# Reading a Nanobody Interface, One Substitution at a Time

## The target and its site

Our target was a RES domain-containing protein from Flavobacteriaceae, and the chain used may be only one domain of it. RES domains are best known as toxins in bacterial toxin-antitoxin systems. Target sequence: MFEDISSRSPLGFGIGGARWNHSGIPLIYVSNFSSIVINEILSIKGSVVAKSNWILATLEIDESSILFLRDTDMPKDWNHRPSGKSTKDIGSKWAADQKSVCLGVPSARLNLSAYPTEHNLLINPLHPDFGKVVSMEKSESFSFQLNKN

The binder was a nanobody, a single antibody domain that grips with three loops. Starting design: QVQLQESGGGLVQPGGSLRLSCAASGLTFIIFRMGWFRQAPGKEREFVAMIEILNGNTDYADSVKGRFTISRDNGKNTVYLQMDSLKPEDTAVYYCAAALSGRRDSGRAGGYSSWGQGTQVTVSS

Co-folded model of the target and the binder:
């Protein structure tokens, strides 16, 4: 829940596009380590993260509900900034096909050699099994302690 | 849409050897484990051997330990089952299976989402 700073539910999601989905396709982005989530938010928003209060949600996910995208067929531009069509097509097709509740993908903040040990997860909230295999374990307040000039 | 193709089955005398192969194709997703199961007529499908693809760790059913060896071909998504000292009770259809989940598993069939068509192994005196 790297952008969950609103009055939305801790498992809330928007329908805006991101690296792995076109606009209009709701996906929840999480990571298997909180350090990856924090790095993602810092990379996107920069120092303005210190102006907000954040919630760090920990989810419990049934491992059998997760498929991992094979890294040998990764588009060459998968980690480019801004994100391109190739990764959006992959994630959007996976979501539409409903092959699994969750899809493991590499983080653009890390070298591909860290994948799949360190990864992001895409969660499809429209999958019929979403409520059966994903649950909130805990949520806790979090704030960034950044150096100031 | 992982597709698994077994080969190498056949008829062999007791004490003989066979080497089964299983090639995986249709690889959109990571395969974390591949394994071999077998089913004799009138019996339930039983675990034989498995290998974790990324780290090479293996596990075997007690009935085949020391006689069977599972191995993998780096980068080609192929696993092998070397079967030595074969006995008539090893007669079965041998199935290759693949697990697309990273979850650790005790070798149960339910932990595997993709299956081959099977290859017959017959050990006849």
């Amino acid at each position: 829940m790297f952008e969950d700073i609103s009055s939305r539910s801790p498992l809330g999601f928007g329908i805006g596009g991101a690296r792995w989905n076109h606009s209009g396709i709701p996906l929840i982005y999480v990571s298997n380590f909180s350090s990856i989530v924090i790095n993602e938010i810092l990379s996107i928003k920069g120092s303005v993260v210190a102006k907000s209060n954040w919630i760090l949600a920990t989810l419990e996910i049934d491992e059998s509900s997760i498929l991992f995208l094979r890294d040998t067929d990764m588009p060459k531009d998968w980690n480019h900034r801004p994100s391109g069509k190739s990764t959006k097509d992959i994630g959007s097709k996976w979501a539409a096909d409903q092959k699994s509740v969750c899809l493991g993908v590499p983080s653009a903040r890390l070298n591909l050699s860290a994948y799949p040990t360190e990864h992001n997860l895409l969660i499809n909230p429209l999958h019929p099994d979403f409520g059966k295999v994903v649950s909130m374990e805990k949520s806790e307040s979090f704030s960034f302690q950044l150096n100031k000039n | 849409q992982v597709q698994l193709q077994e080969s190498g089955g056949g008829l062999v005398q007791p004490g003989g050897s066979l080497r089964l192969s299983c090639a995986a194709s249709g690889l959109t997703f990571i395969i974390f484990r591949m394994g071999w199961f077998r089913q004799a007529p009138g019996k339930e499908r039983e675990f034989v051997a498995m290998i974790e693809i990324l780290n090479g760790n293996t596990d075997y059913a007690d009935s085949v330990k020391g006689r069977f060896t599972i191995s993998r071909d780096n980068g080609k998504n192929t696993v092998y089952l070397q079967m030595d000292s074969l006995k008539p009770e090893d007669t079965a259809v041998y199935y290759c299976a693949a697990a697309l989940s990273g979850r650790r598993d005790s070798g149960r069939a339910g932990g595997y989402s993709s299956w081959g068509q099977g290859t017959q192994v017959t050990v006849s005196s």

Residues are numbered sequentially along each chain, not by an antibody scheme. All structures here were modelled, and whether a substitution helped, hurt or left binding alone was also decided by computation, not by experiment.

The site was mostly greasy, with charge at its edges. On the target, Leu67 and Phe68 lay on a strand, with Leu103 beside them. Arg70 and Lys99 sat in loops, as did Tyr115 and Pro116, while Glu63 sat in a helix. The binder's first loop covered most of this: Leu27 lay against Arg70, Phe29 against Leu67, Phe68 and Leu103, Ile30 against Phe68, Leu69, Tyr115 and Pro116, and Phe32 against Phe68. Thr28 and Ile30 also formed backbone-to-backbone hydrogen bonds with Arg70 and Phe68. From the third loop, Leu100 met Leu67 and Arg103 met Glu63.

## Around Glu63 and Arg70

We began in the third loop, with Ser101 to Glu. In the starting design, this small serine only grazed the target's Glu63 and Ser64. The substitution is likely a setback, and a large one. The model could not settle the mutant on the site with any confidence. A plausible reason is charge: the new acid would have sat close to the target's own acid, Glu63.

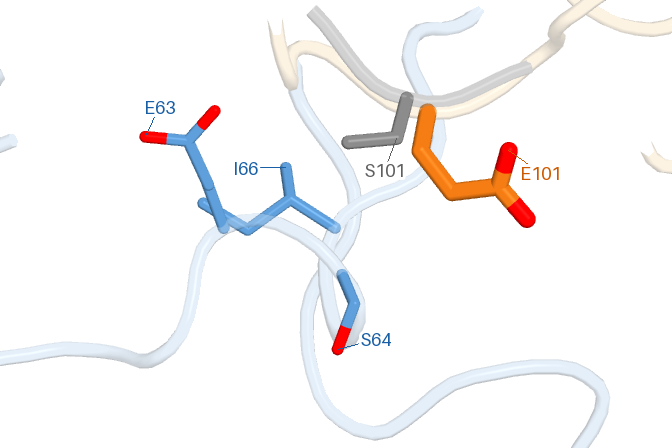
Ser101 to Glu in close-up (old side chain gray, new orange), with target residues Glu63, Ser64 and Ile66 in blue. Throughout, dashed lines are the polar contacts of just the one model drawn; some don't hold up in repeat predictions, and the text doesn't count them.

The next mutant carried two substitutions in the first loop, Leu27 to Phe and Phe29 to Tyr. Leu27 had rested on Arg70, and Phe29 on Leu67, Phe68 and Leu103. Consequence of the pair: binding preserved, by prediction, at about the same level. Phe27 kept its place on Arg70 and added a hydrogen bond to it from its own backbone, while Tyr29 covered the same three residues as before. Similar contacts fit a similar result, though two opposing effects could also have cancelled. The starting design remained the running best.

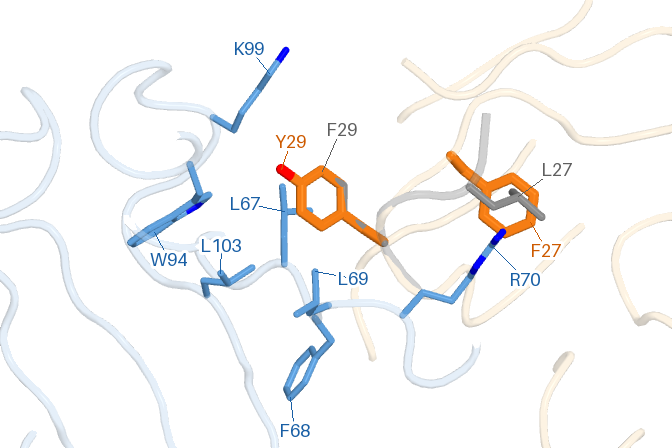
Leu27 to Phe and Phe29 to Tyr in close-up, with target residues including Leu67, Phe68, Arg70 and Leu103.

Then came Thr28 to Ser, between those two positions. Thr28 held Arg70 through a backbone-to-backbone hydrogen bond. With the running best as the baseline, this substitution was predicted to lower affinity for the target, plainly though not drastically. Yet the backbone bond survived, and the binder's Leu54 even gained a contact with Pro116. The listed contacts don't explain the loss. All we can say is that serine is a methyl group smaller than threonine.

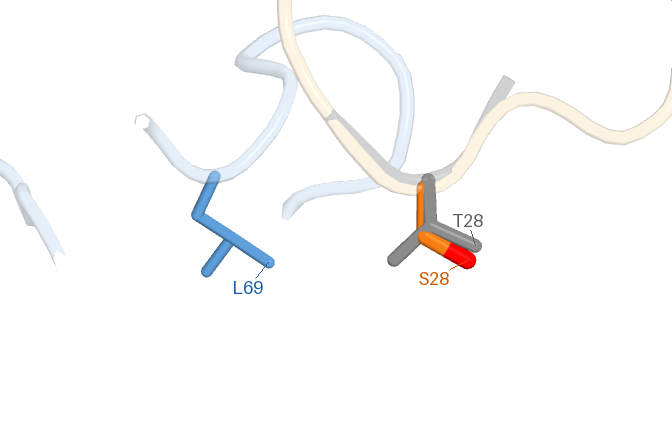
Thr28 to Ser in close-up, with target residue Leu69.

## The second and third loops, and two leucines

The next mutant paired Leu54 to Ile, in the second loop, with Gly102 to Thr, in the third. Leu54 had only brushed Pro116, and Gly102 had only brushed Glu63. The pair is likely an improvement, and a clear one. Ile54 still did no more than graze Pro116, whereas Thr102 now lay against Phe68. That new contact may have helped, since glycine has no side chain to offer, but the two substitutions were never separated. Both were carried forward, so the running best now had Ile54 and Thr102.

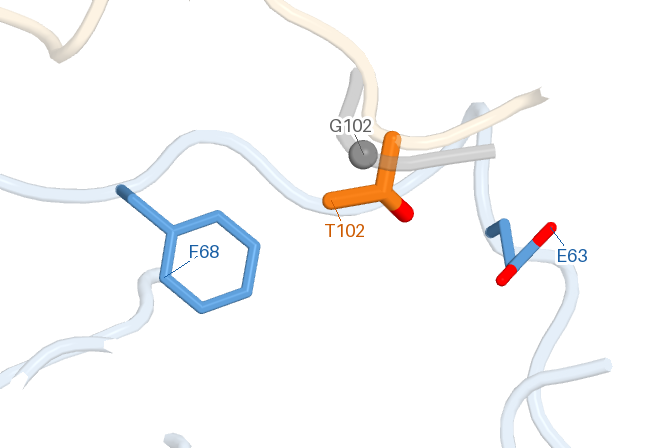
Gly102 to Thr in close-up, with target residues Glu63 and Phe68.

On that background, Leu27 to Ile was combined with Leu100 to Ile. Leu27 lay on Arg70 and Leu100 on Leu67. Consequence of the pair: much weakened binding, according to the prediction. The contacts gave little warning. Ile27 stayed on Arg70 and gained a backbone hydrogen bond to it, Ile100 stayed on Leu67, and Ile54 moved into fuller contact with Pro116. Leucine and isoleucine are equally greasy but differently branched, so shape may have mattered. Which position suffered is unknown.

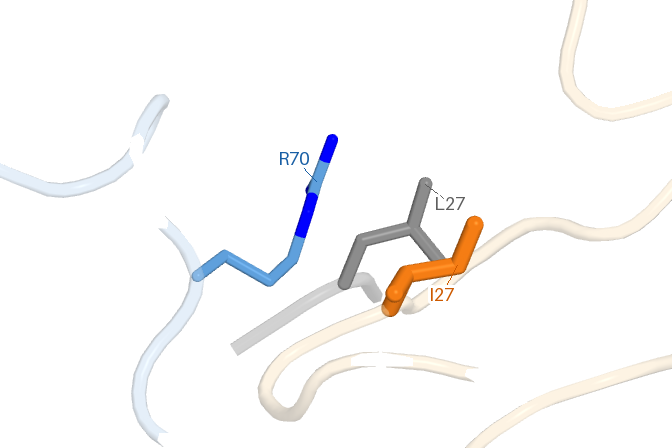
Leu27 to Ile in close-up, with target residue Arg70.

## The patch around Phe68

We turn to Phe29, which in the running best touched Leu67, Phe68, Lys99 and Leu103. The first mutant here was Phe29 to Ser. With the running best as the baseline, it was predicted to lower affinity for the target by a wide margin. No trustworthy placement of the mutant emerged. Serine is small and polar, and it probably could not fill a space that a large ring had occupied.

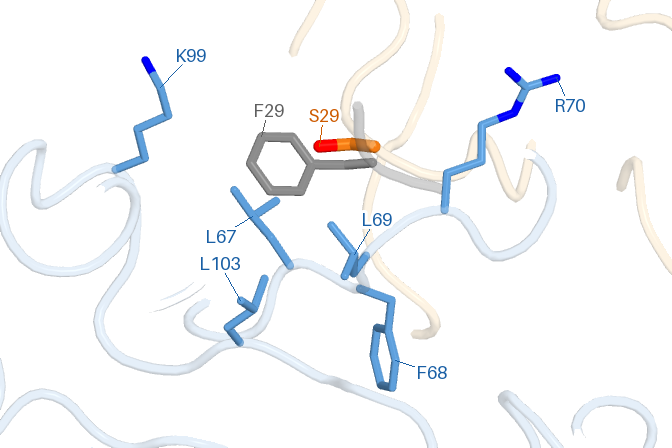
Phe29 to Ser, laid onto the earlier design's pose, with target residues including Leu67, Phe68, Lys99 and Leu103.

At the same position, Phe29 to Glu replaced the ring with a negative charge. This substitution is likely a setback, again a large one. The model was once more unsure where the binder sat. Lys99 and Arg70 might have seemed welcoming to an acid, but a charge among Leu67, Phe68 and Leu103 was probably costly.

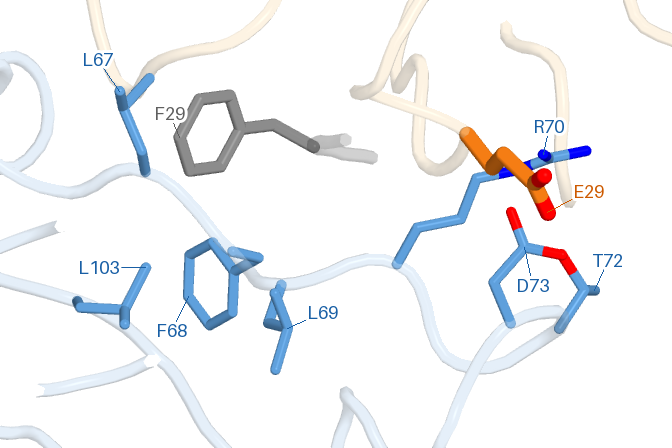
Phe29 to Glu, laid onto the earlier design's pose, with target residues including Leu67, Phe68, Arg70 and Leu103.

Next was Ser101 to Tyr. In the running best, the side chain of Ser101 made a hydrogen bond to the backbone of Glu63. Consequence of the substitution: weakened binding, in the model's estimate, by a clear but not extreme amount. Tyr101 lay across Ser64, Ile66 and Leu67, and the bond to Glu63 was gone. The broader contact apparently did not repay its loss.

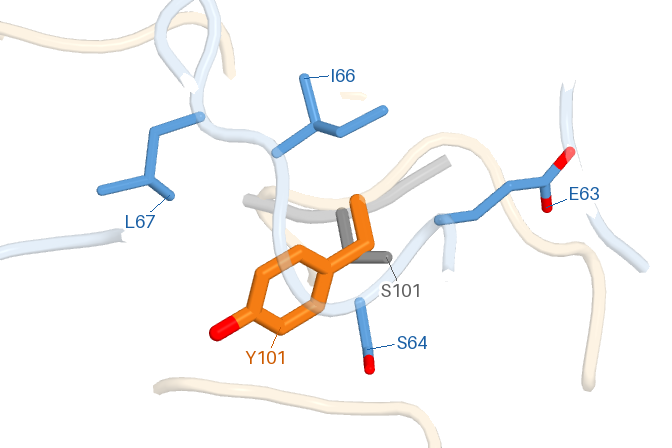
Ser101 to Tyr in close-up, with target residues Glu63, Ser64, Ile66 and Leu67.

Phe32 to Tyr came next, at the far end of the first loop, where Phe32 rested on the target's Phe68. With the running best as the baseline, it was predicted to lower affinity for the target severely. The mutant found no dependable pose. Tyrosine differs from phenylalanine by a single hydroxyl, so this spot may not tolerate the added polarity or bulk.

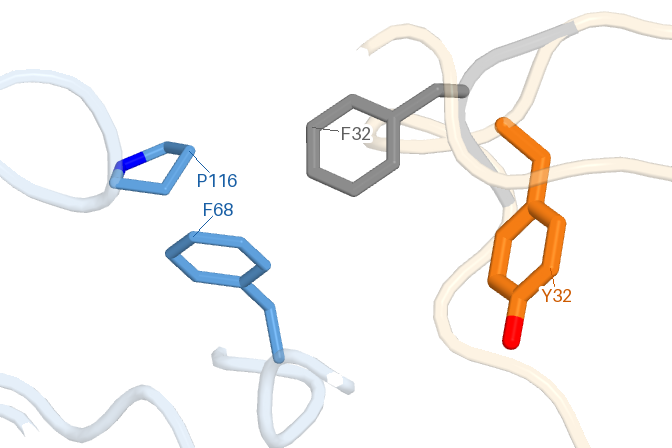
Phe32 to Tyr, laid onto the earlier design's pose, with target residues Phe68 and Pro116.

Phe29 to Gly removed the side chain that covered Leu67, Phe68, Lys99 and Leu103. It is likely a setback, and a large one. The modelled complex lost its definition. With no side chain at all, glycine had nothing to lay on the greasy patch.

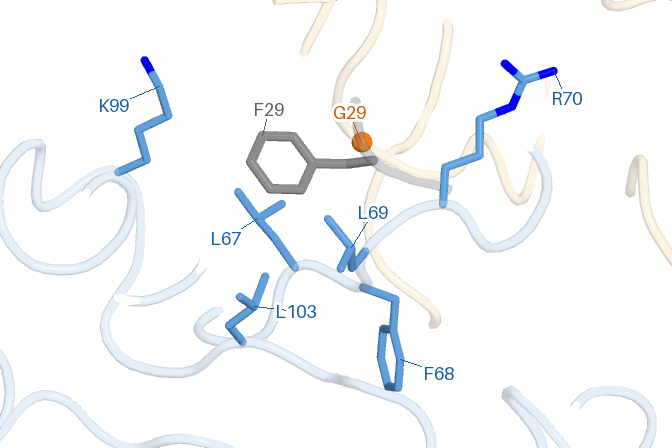
Phe29 to Gly, laid onto the earlier design's pose, with target residues including Leu67, Phe68, Lys99 and Leu103.

Another mutant joined Leu27 to Ala with Phe29 to Leu, changing the residues on Arg70 and on the greasy patch together. Consequence of the pair: greatly weakened binding, as predicted. Ala27 kept only a backbone hydrogen bond to Arg70, and Leu29 reached only Leu67. Both side chains were smaller and both covered less, so the loss can't be assigned to either one.

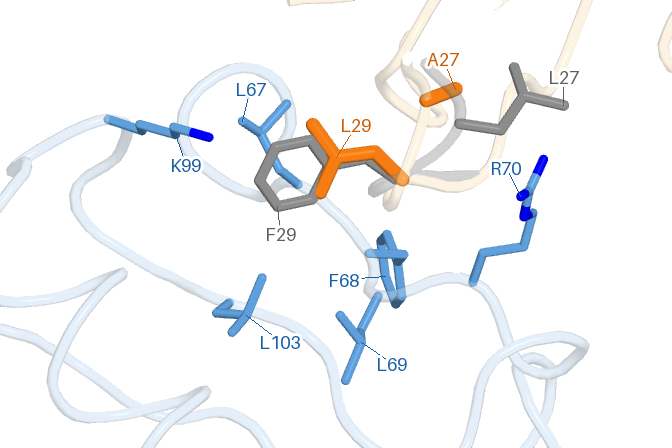
Leu27 to Ala and Phe29 to Leu in close-up, with target residues including Leu67, Phe68, Arg70 and Leu103.

## From Tyr115 across to Glu63

Ile30 to Gln was then paired with Arg103 to Asn, at opposite sides of the interface. Ile30 bonded to Phe68 through its backbone and covered Phe68, Leu69, Tyr115 and Pro116. Arg103 now merely skimmed Asp62, Glu63 and Ser64. With the running best as the baseline, the pair was predicted to lower affinity for the target drastically. Neither new residue could be placed reliably. A polar glutamine suits a greasy surface poorly, and asparagine gives up a positive charge near two acids. Either could have contributed.

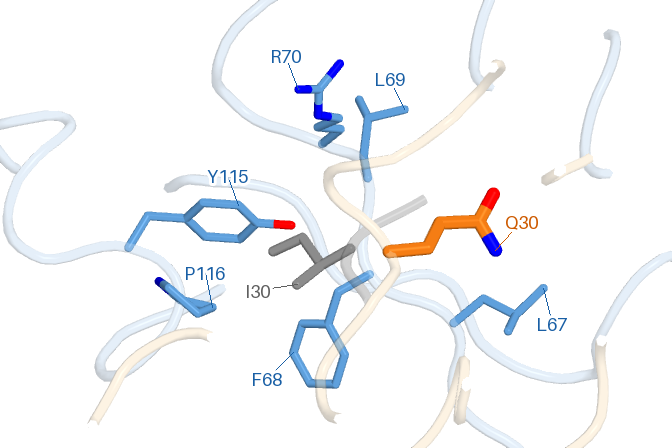
Ile30 to Gln, laid onto the earlier design's pose, with target residues including Phe68, Leu69, Tyr115 and Pro116.

Ser101 to Gly took away the side chain that hydrogen-bonded to the backbone of Glu63. The substitution is likely a setback, and a severe one. The binder no longer had a convincing position on the target. Glycine cannot make that side-chain bond, which is the simplest explanation.

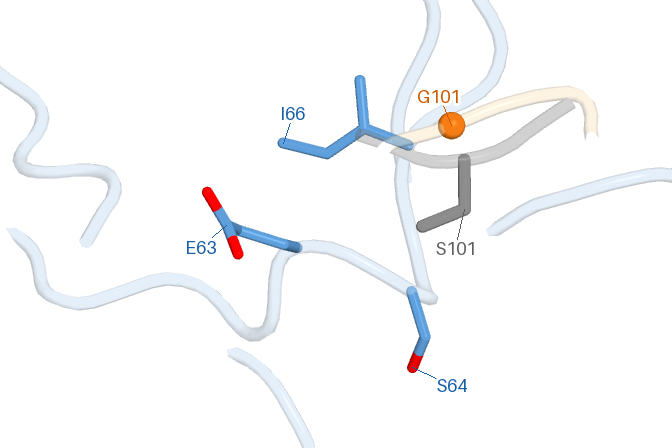
Ser101 to Gly, laid onto the earlier design's pose, with target residues Glu63, Ser64 and Ile66.

## The first loop, beside Leu103

Here Phe29 to Tyr was tried alone, on the background with Ile54 and Thr102. Phe29 touched Leu67, Phe68, Lys99 and Leu103. Consequence of the substitution: strengthened binding, by a clear margin, in the prediction. Tyr29 kept Leu67, Phe68 and Leu103, and exchanged Lys99 for Trp94. It kept the ring and added a hydroxyl, and the new contact with an aromatic neighbor may have helped. Tyr29 was carried forward, joining Ile54 and Thr102 in the running best.

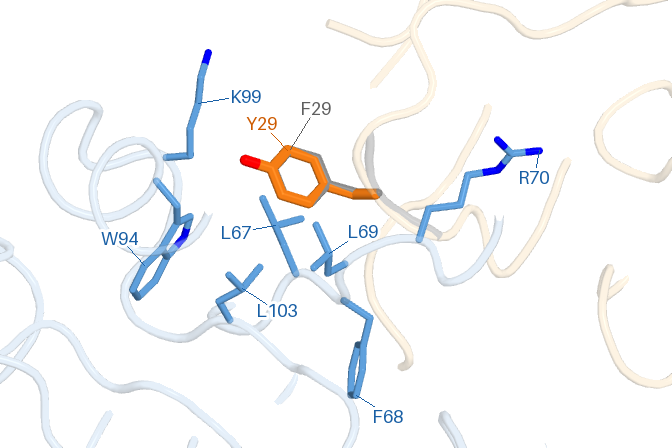
Phe29 to Tyr in close-up, with target residues including Leu67, Phe68, Trp94 and Leu103.

Thr28 to Ile was then combined with Tyr29 to Phe. Thr28 held Arg70 backbone to backbone, and Tyr29 covered Leu67, Phe68, Trp94 and Leu103. With the running best as the baseline, the pair was predicted to lower affinity for the target, by a clear but moderate amount. Ile28 kept the backbone bond, while Phe29 dropped Trp94 and returned to Lys99. Undoing the tyrosine fits the loss, but the share owed to Ile28 is unknown.

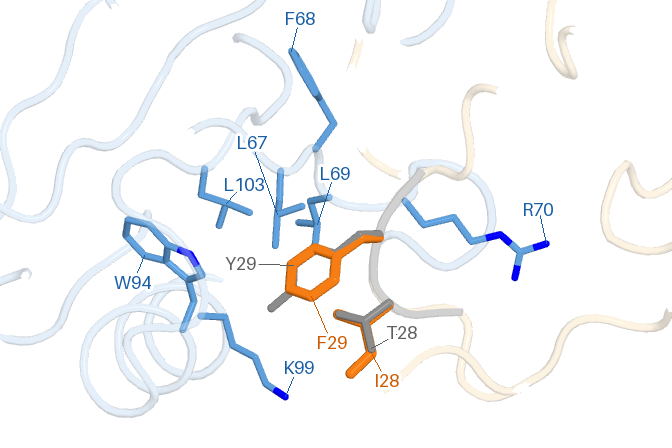
Thr28 to Ile and Tyr29 to Phe in close-up, with target residues including Phe68, Arg70, Trp94 and Lys99.

Tyr29 to His was paired with Phe32 to Leu. Tyr29 covered Leu67, Phe68, Trp94 and Leu103, and Phe32 lay on Phe68. The pair is likely a setback, and a large one. Neither replacement settled into a credible place. Histidine is smaller and more polar than tyrosine, and leucine lacks an aromatic ring, so either change could have hurt.

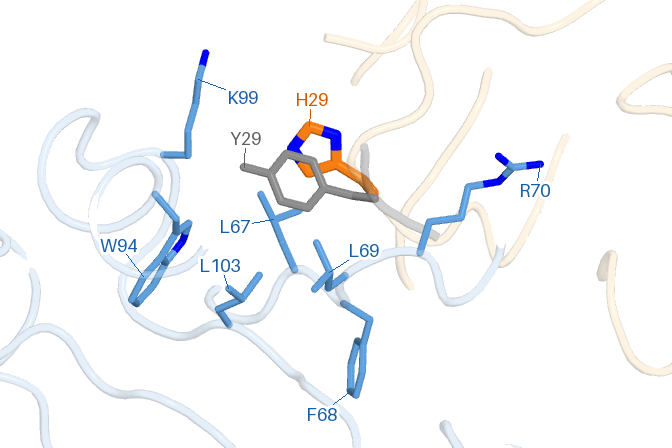
Tyr29 to His, laid onto the earlier design's pose, with target residues including Leu67, Phe68, Trp94 and Leu103.

That left the mutant with Tyr29, Ile54 and Thr102 as the overall best, predicted to bind far better than the starting design, with moderate confidence in its modelled interface. Final design: QVQLQESGGGLVQPGGSLRLSCAASGLTYIIFRMGWFRQAPGKEREFVAMIEIINGNTDYADSVKGRFTISRDNGKNTVYLQMDSLKPEDTAVYYCAAALSTRRDSGRAGGYSSWGQGTQVTVSS

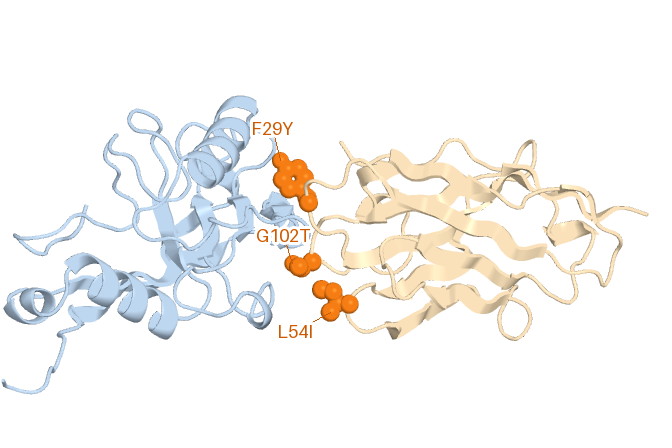
The whole final complex, target pale blue and binder pale orange, with the side chains that differ from the start as orange spheres.

## What this target wants from a binder

The predictions favor a first loop that lays aromatic and greasy side chains over Leu67, Phe68 and Leu103. Position 29 carried much of the interface. It wanted a large ring, with tyrosine favored over phenylalanine once Ile54 and Thr102 were present. Serine, glutamate and glycine each failed there alone; leucine and histidine failed only in company, so the case against them is weaker.

Position 32 favored phenylalanine, and even tyrosine was predicted to cost a great deal. One hydroxyl was welcome at 29 and unwelcome at 32, so the two rings shouldn't be treated alike.

Position 101 favored serine, small and able to hydrogen-bond to the backbone of Glu63. Glutamate, glycine and tyrosine each lost ground there. At position 28, threonine was preferred to serine, for reasons the contacts don't show.

Other lessons are looser. Leucine at 27 and 100, isoleucine at 30 and arginine at 103 are sensible to keep, but their replacements were tested only in pairs. Ile54 and Thr102 helped together, and their separate worth is unknown. What the predictions advise against most clearly is charge, or a missing side chain, at position 29, and an acid facing Glu63.